A minibinder against a DUF4240 domain-containing protein

A surface crowded with both acidic and basic side chains poses a problem of placement: a charge that complements one neighbour may repel the next, and any polar group that becomes buried needs a partner to replace its water. The site studied here, on a DUF4240 domain-containing protein from Micrococcales, mixed such charges with aromatic and aliphatic residues.

Target sequence: MRSIWKSIPVDEALDMLQFWVDANWPMTEREAAELSSEIGWTQDEDGWVSNDRFGLSFPDVEGIGPADDPVKRIMLTLTDHEKNITDDFARFIADRFADYVAGAEKRWGKGALRRGEVDRAYFDLEPRGGVMIVRSKVVEALYLTQPEVDLRKANKEWAA

Starting minibinder, 93 residues: LGVHARLDKVYNYMDDEDKEVKDLMSEAIDLLYDVEHGDLSEEEKKEYIRKMIKIVKKTIKVLEKINEEGPLESYLDLIKILRRAIERLEKAL

In silico complex, binder last:
């Protein structure tokens, strides 16, 4: 089953998220993009960032790049994507989501889980920001800076 | 092309509240998949990229209309993200 779909190993995914948790904030998108080489991410000639180490269907990263805006969050995809969502692929995504959440809980303590069409697991790491693991068409993860977590809490967009 | 994360972010932000935006982003992501992993000719890839640009531009117009009714920084952020995706797509033509 999993022999045909790629995903980032749980410990490596959590190590990349931990890298951002432990970084010195605030910083600009450009500074973060330059720093990301320390976890093996690369910039193209226009400064756009990707994580090419794992051969994923879509390796691009959102939230950092060639801008001078402060970083709010950093988003990466953890799994392959499929156009035609078979039962087998959906099971792969669900199993990987559970694996990432279990690993995150082991590392950072029990998170808050909101289930729906999109599943979200929230990890509050105050004052070092937060992590969200998302199951949709893929599994993705976000690191969010503390100001971004604070804003989402104020807007009731962070799980209780 | 390096635009998936931006399209997916807009898709996930909209939850069930704006089916039109979610449907547009899903269609764009499907076209992106075919461009990056399908068996398309170079001309077919360019046709798909042009269609993706039209879809993203339409999505921006929908977000702008929503933002006029109740301005939120989040919608402005999504519009900015999508404009950068268009720049990327246009460079690939």
């Amino acid at each position: 089953m999993r022999s045909i779909w790629k995903s980032i190993p749980v410990d490596e995914a959590l190590d990349m998220l931990q890298f951002w948790v432990d970084a010195n904030w605030p910083m600009t998108e450009r500074e973060a993009a330059e720093l990301s080489s320390e976890i093996g991410w690369t910039q193209d000639e226009d400064g756009w960032v990707s994580n090419d180490r794992f051969g994923l269907s879509f390796p691009d990263v959102e939230g950092i790049g060639p801008a001078d805006d402060p970083v709010k969050r950093i988003m990466l995809t953890l799994t392959d994507h499929e156009k035609n969502i078979t039962d087998d692929f959906a099971r792969f995504i669900a199993d990987r989501f559970a694996d990432y959440v279990a690993g995150a809980e082991k590392r950072w303590g029990k998170g808050a889980l909101r289930r729906g069409e999109v599943d979200r697991a929230y990890f509050d790491l105050e004052p070092r920001g937060g992590v969200m693991i998302v199951r949709s068409k893929v599994v993705e993860a976000l690191y969010l800076t503390q100001p971004e977590v604070d804003l989402r809490k104020a807007n009731k967009e962070w799980a209780a | 092309l390096g635009v998936h994360a931006r399209l997916d972010k807009v898709y996930n932000y909209m939850d069930d509240e704006d089916k039109e935006v979610k449907d547009l982003m899903s269609e764009a992501i499907d076209l992106l998949y075919d461009v990056e992993h399908g068996d398309l000719s170079e001309e077919e890839k360019k046709e798909y990229i042009r269609k993706m640009i039209k879809i993203v531009k339409k999505t921006i117009k929908v977000l702008e209309k929503i933002n006029e009714e109740g301005p939120l920084e989040s919608y402005l952020d999504l519009i900015k993200i999508l404009r950068r995706a268009i720049e990327r797509l246009e460079k690939a033509l």

All structures were models, and every change in binding was a prediction rather than a measurement. Each variant was made from, and compared with, the best design up to that point, called the parent.

The first variant, p.Gly2Glu, replaced a binder loop glycine that only grazed target Trp48 and Asp60. Computed binding went down sharply, and the binder could not be placed reliably. A carboxylate may have been unwelcome near target Asp60, or the loop may have needed glycine's small size and flexibility.

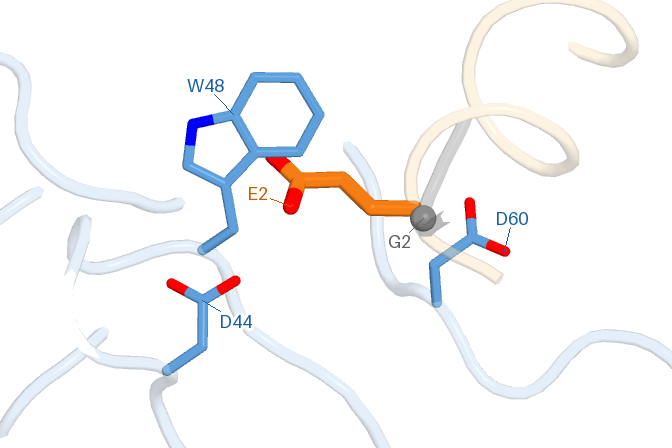
The p.Gly2Glu variant laid onto the parent's pose, with the old residue gray, the new one orange, and target Asp44, Trp48 and Asp60 blue. Here and below, any dashes link polar atoms that lie close in one sampled model; the text counts only contacts that most of the models share.

In binder helix 4, p.Arg84Val replaced an arginine that formed salt bridges with target Glu29 and Asp69. Predicted binding was far weaker, with no dependable model of the complex. A short, neutral valine presumably could neither reach nor complement these acids.

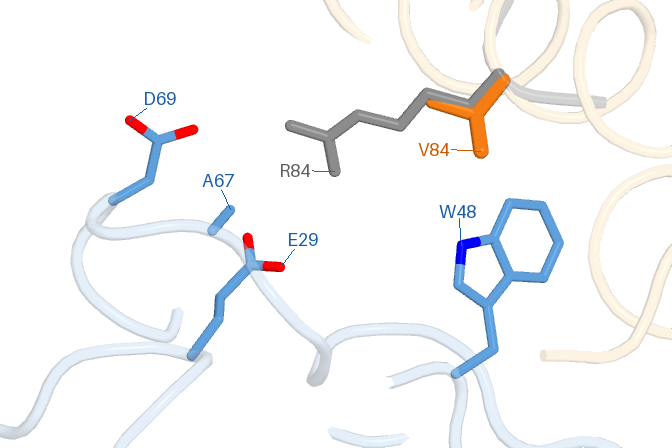
The p.Arg84Val variant laid onto the parent's pose, with target Glu29, Trp48, Ala67 and Asp69.

The mutation p.Asp8Lys reversed the charge of a helix 1 aspartate lying near another acid, target Glu140. It was expected to reduce affinity greatly, and no trustworthy binding mode emerged. Simple charge pairing would have suggested the opposite, but nearby target Lys137 may have repelled the lysine.

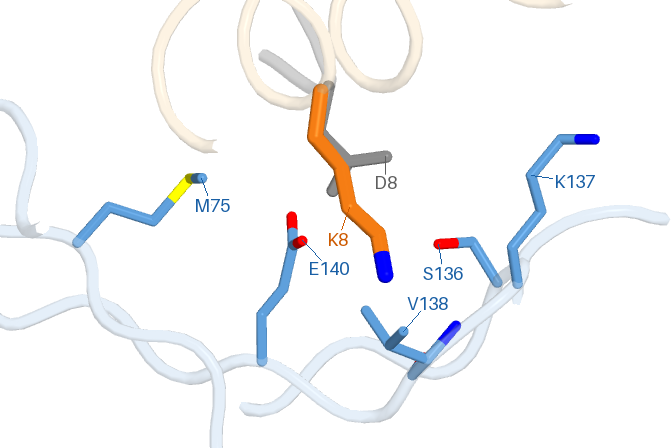
The p.Asp8Lys variant laid onto the parent's pose, with target Met75, Lys137 and Glu140.

Further along helix 1, p.Asp15Ala replaced an aspartate salt-bridged to target Arg120. Computed binding went up, and the variant became the parent. Alanine only brushed target Glu117 and Val118, but binder Tyr13 gained packing and a hydrogen bond with target Glu157, and binder Lys22 paired with target Glu117. The benefit was probably indirect, with the small neutral residue letting other side chains settle against the target.

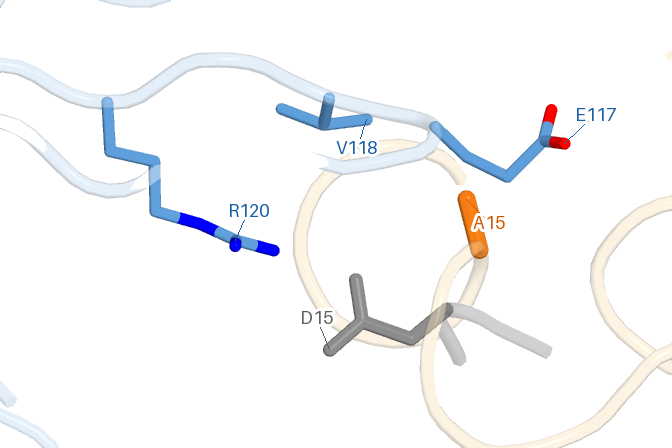
The p.Asp15Ala mutation beside target Glu117, Val118 and Arg120.

The variant p.Lys9Tyr changed a helix 1 lysine that rested against target Arg73 and Met75, close to the positive charges of Arg73 and Arg152. Predicted binding was stronger, and the mutation was carried forward. Tyrosine hydrogen-bonded to both arginines and packed against target Arg73, Met75 and Leu142, although binder Tyr11 lost touch with target Lys137. The likely explanation was relief of repulsion by a residue whose ring suited the nonpolar surface and whose hydroxyl suited the arginines.

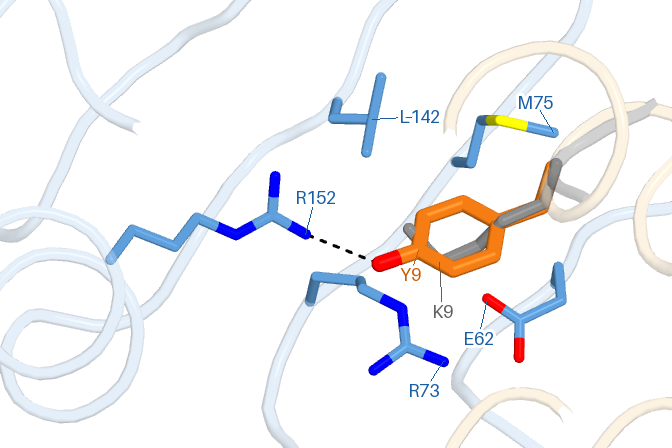
The p.Lys9Tyr mutation among target Arg73, Met75, Leu142 and Arg152.

In p.Asp8Gly/p.Tyr11Ala, the original aspartate lay against target Glu140 and the tyrosine against target Val118 and Ser136. Computed binding was essentially unchanged, and the parent was retained. Glycine scarcely reached target Met75 and Glu140, alanine made no lasting contact, and binder Asn12 and Asp16 lost some interactions. Removing a repulsive charge may have offset the lost packing, but neither mutation was tested alone.

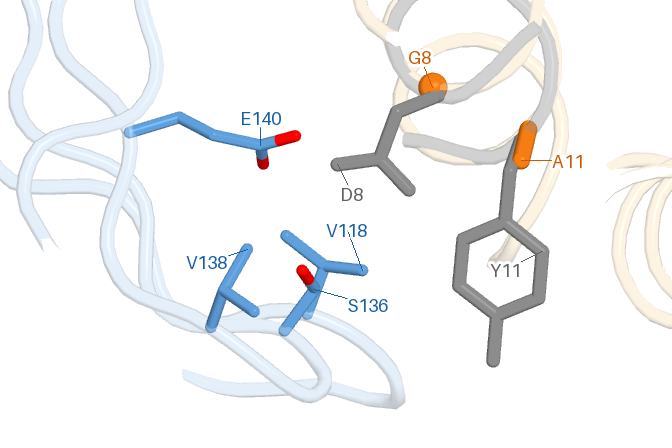
The p.Asp8Gly/p.Tyr11Ala mutations with target Val118, Ser136, Val138 and Glu140.

In helix 2, p.Asp30Glu lengthened an acid that touched target Lys83 and formed a salt bridge with Lys137. Predicted affinity stayed level, so aspartate remained. Glutamate only skimmed Lys137, suggesting that the original ion pair contributed little.

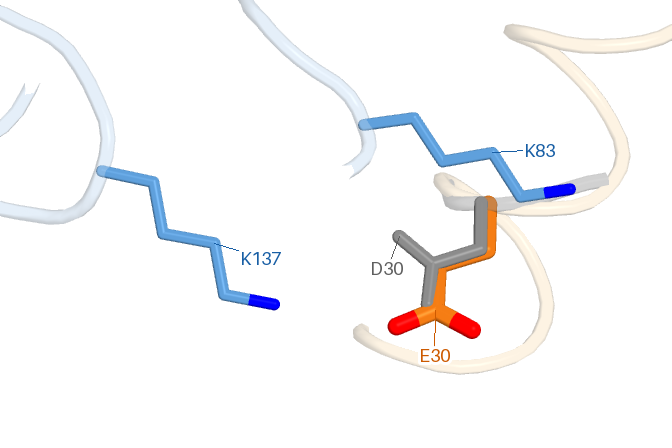
The p.Asp30Glu mutation with target Lys83 and Lys137.

One turn away, p.Ser26Gln replaced a serine hydrogen-bonded to target Lys137. The mutation was expected to leave affinity about the same and was not kept. Glutamine leaned against the lysine instead, while binder Tyr11 and Asn12 lost contacts with target Ser136. The serine's hydrogen bond appeared dispensable.

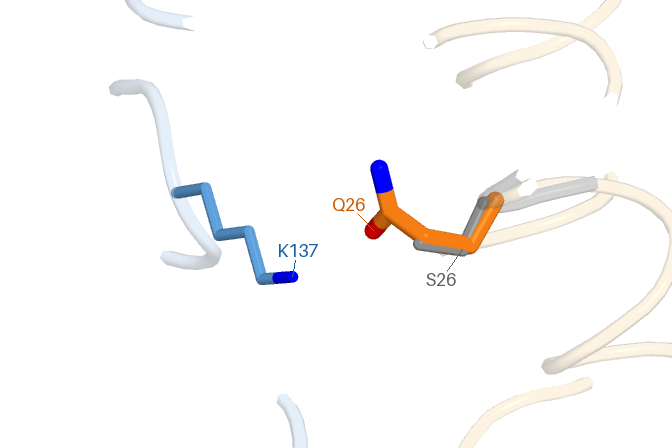
The p.Ser26Gln mutation beside target Lys137.

The variant p.Glu36His altered a helix 2 residue lying against target Phe58. Computed binding hardly moved, and the parent stood. Histidine met the same ring, and binder His4 gained a hydrogen bond to target His81. The contact with Phe58 apparently did not depend on a negative charge.

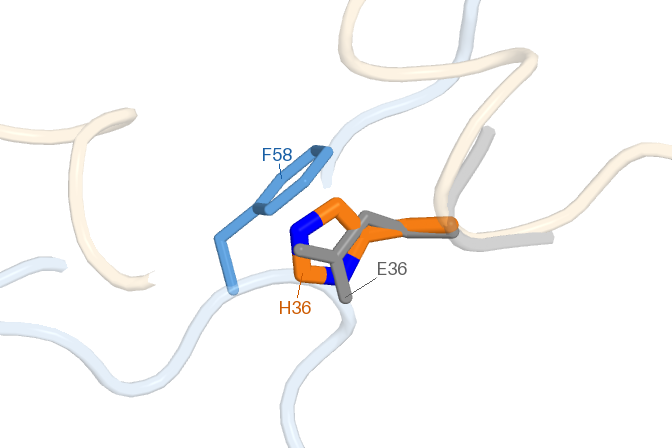
The p.Glu36His mutation beside target Phe58.

Back in helix 1, p.Arg6Ser/p.Asp8Met replaced an arginine that touched target Trp48 and Glu62, together with the aspartate beside target Glu140. The pair was expected to enhance affinity, and both mutations entered the parent. Serine hydrogen-bonded to Glu62, and methionine packed against target Lys137 and Glu140. Binder His4, Tyr11 and Asp77 gained contacts with target His81, Lys137 and Lys72, respectively, while binder Arg88 lost its salt bridges to target Asp44 and Asp46. A neutral chain plausibly fitted between opposite charges, repelling neither and offering packing that glycine could not. Its contribution, however, could not be separated from that of the serine.

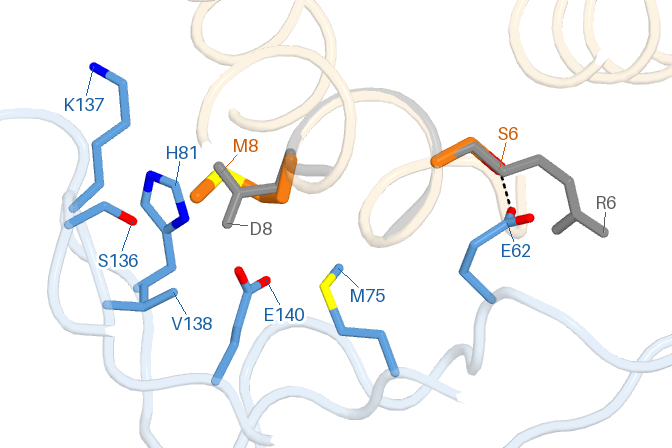
The p.Arg6Ser/p.Asp8Met mutations with target Glu62, Met75, Lys137 and Glu140.

In helix 2, p.Tyr33Lys/p.His37Asp changed a tyrosine that contacted target Phe58, His81, Glu82 and Lys83, and a histidine that lay against Ser57 and Phe58 and bonded to the Ser57 backbone. Predicted binding was comparable to the parent's, and neither mutation was adopted. Lysine kept the Phe58 contact and hydrogen-bonded to the His81 backbone, aspartate found no stable partner, and binder Glu73 left target Leu151. The contacts did not readily explain why these losses cost so little.

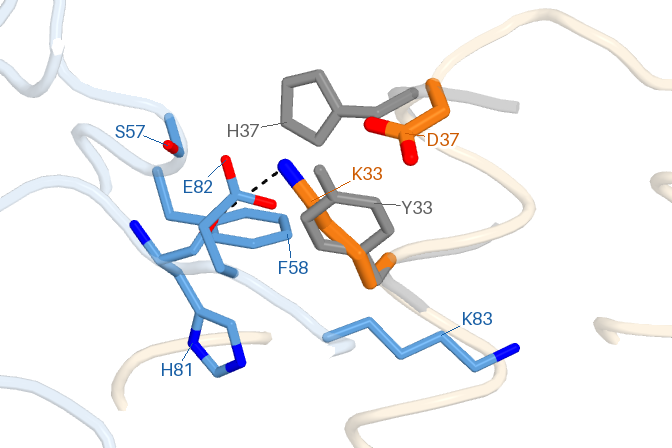
The p.Tyr33Lys/p.His37Asp mutations with target Ser57, Phe58, His81, Glu82 and Lys83.

The mutation p.Arg84Lys exchanged the arginine paired with target Glu29 and Asp69 for another base. Computed binding held steady, and arginine stayed. Lysine formed a salt bridge with target Glu62 instead and rested on Trp48. Set beside the earlier valine result, this suggested that a long, positive side chain mattered more than which acid it engaged.

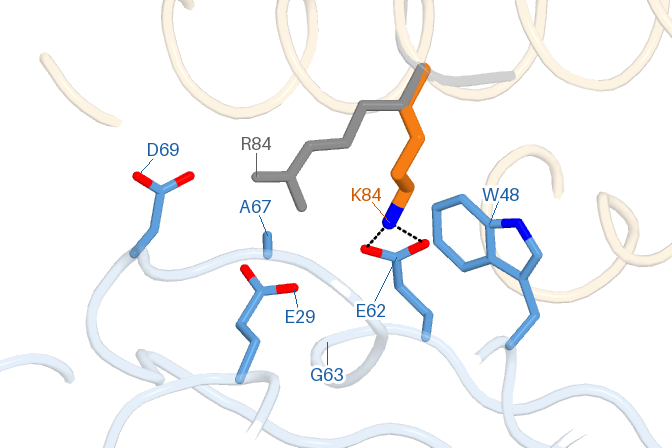
The p.Arg84Lys mutation with target Glu29, Trp48, Glu62 and Asp69.

The variant p.Asp16Glu extended a helix 1 acid that touched target Gly116 and Glu117, bonded to the backbone of Glu117 and Val118, and paired with Arg120. No appreciable change in affinity was predicted, and the parent was kept. Glutamate preserved the backbone bonds and the salt bridge, so either chain length seemed able to position the carboxylate.

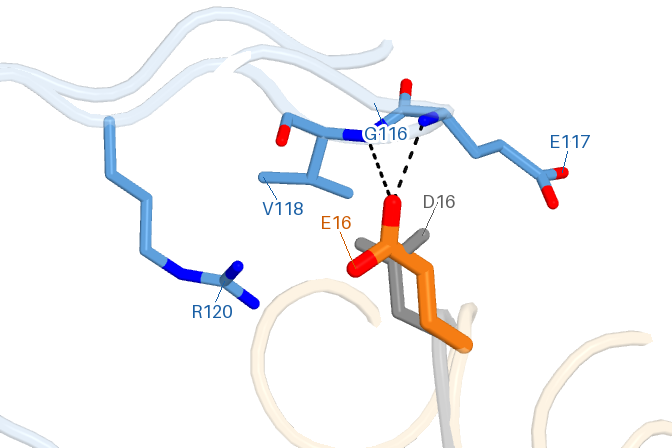
The p.Asp16Glu mutation with target Gly116, Glu117, Val118 and Arg120.

With p.Asn12Asp, a charge replaced a helix 1 amide that touched target Val134 and hydrogen-bonded to Ser136 and Glu140, while the residue's backbone bonded to Arg120. Computed binding remained similar, and the mutation was set aside. Aspartate traded the Glu140 bond for a like-charge approach but kept the other contacts, which perhaps sufficed. Binder Ile29 also gained contact with target Lys137.

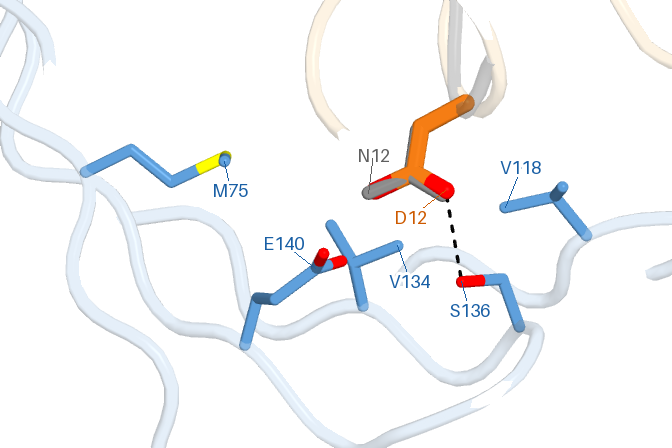
The p.Asn12Asp mutation with target Val134, Ser136 and Glu140.

At the adjacent position, p.Tyr13Phe removed the hydroxyl from a tyrosine hydrogen-bonded to target Glu157. Predicted binding was neither clearly stronger nor weaker, leaving tyrosine in place. Phenylalanine lay against Glu157, implying that the hydrogen bond offered little advantage over simple contact.

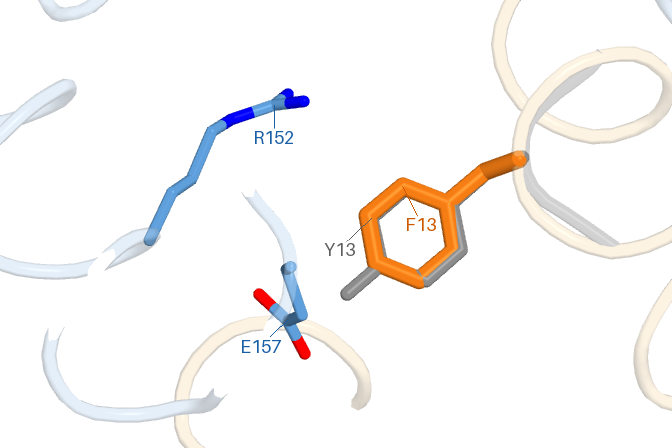
The p.Tyr13Phe mutation with target Arg152 and Glu157.

The variant p.His4Tyr/p.Asp16Glu changed a histidine that touched target Phe58 and Thr77 and bonded to His81 and, through its backbone, Asp60, along with the aspartate held by target Glu117, Val118 and Arg120. Computed binding was much as before, and the parent continued. Tyrosine kept the histidine's contacts and added packing against His81, while glutamate added a salt bridge to target Arg114. Binder Met8 and Asn12 lost contacts with target Glu140, as did Tyr11 with target Ser136, possibly cancelling the gains.

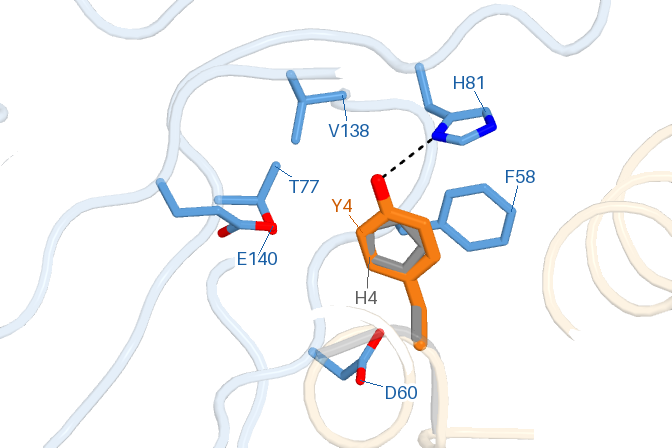
The p.His4Tyr mutation with target Phe58, Asp60, Thr77 and His81.

The mutation p.Asn12Tyr put a large ring in place of the asparagine that engaged target Arg120, Val134, Ser136 and Glu140. It was expected to have little effect on affinity and was not carried forward. Tyrosine kept the backbone bond to Arg120, hydrogen-bonded to target Arg152, and packed among Met75, Val118, Arg120, Met132, Val134 and Leu142. This broader contact may only have repaid the lost bonds to Ser136 and Glu140.

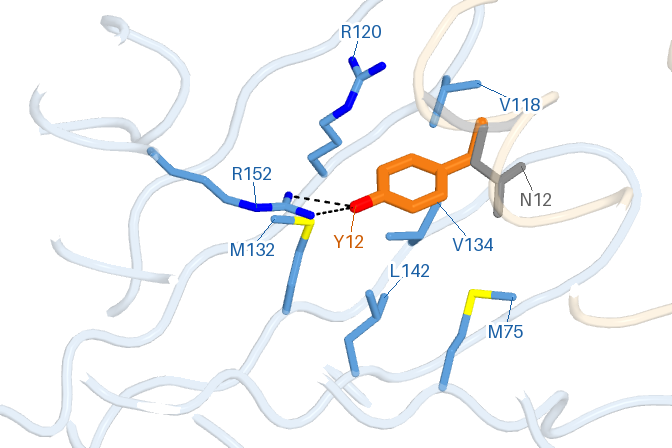
The p.Asn12Tyr mutation among target Met75, Val118, Arg120, Met132, Val134, Leu142 and Arg152.

In p.Tyr13Phe/p.Leu32Tyr, the tyrosine bonded to target Glu157 was changed together with a helix 2 leucine resting on target Phe58. Predicted binding roughly matched that of the parent, which was retained. Binder Phe13 only grazed target Arg120, Arg152 and Glu157, binder Tyr32 still met Phe58, and binder Ile29 reached target Lys137. Either an aliphatic or an aromatic partner seemed adequate for Phe58.

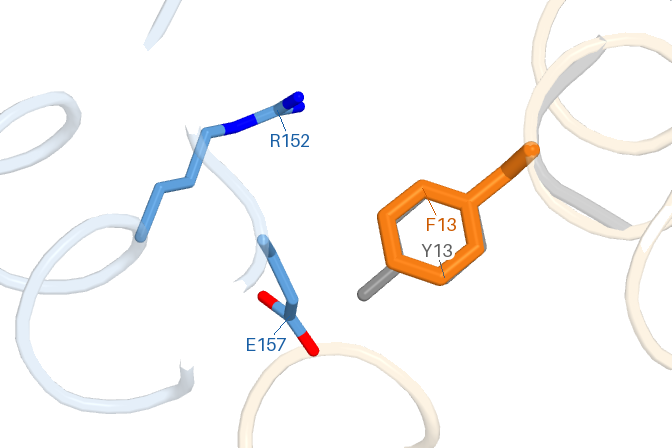
The p.Tyr13Phe mutation of the double variant, with target Arg152 and Glu157.

The best design overall was p.Arg6Ser/p.Asp8Met/p.Lys9Tyr/p.Asp15Ala. Its predicted binding was far stronger than that of the start, and its interface was modelled with confidence.

Final sequence: LGVHASLMYVYNYMADEDKEVKDLMSEAIDLLYDVEHGDLSEEEKKEYIRKMIKIVKKTIKVLEKINEEGPLESYLDLIKILRRAIERLEKAL

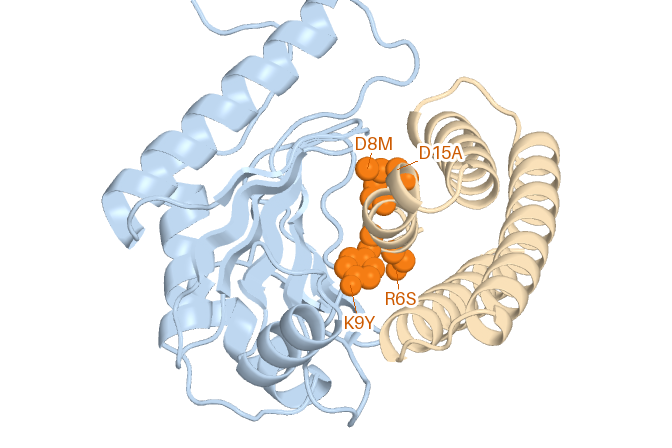
The whole final complex, with the target pale blue, the binder pale orange, and side chains differing from the start as orange spheres.

The predictions favored a binder whose helix 1 met this charged target with largely neutral side chains: tyrosine at position 9 beside target Arg73 and Arg152, alanine at 15, and serine at 6 together with methionine at 8. Charge appeared useful where it had clear partners, above all a long base at binder position 84 among the target's acids. An acid of either length at 16 engaged target Arg120 and the nearby backbone. Binder positions 4, 32, 33 and 36 enclosed target Phe58 and tolerated the alternatives tried, as did positions 12, 13, 26 and 30, so additional contacts alone did not ensure stronger computed binding. The predictions weighed most heavily against glutamate in place of binder Gly2, lysine at position 8, and valine at position 84.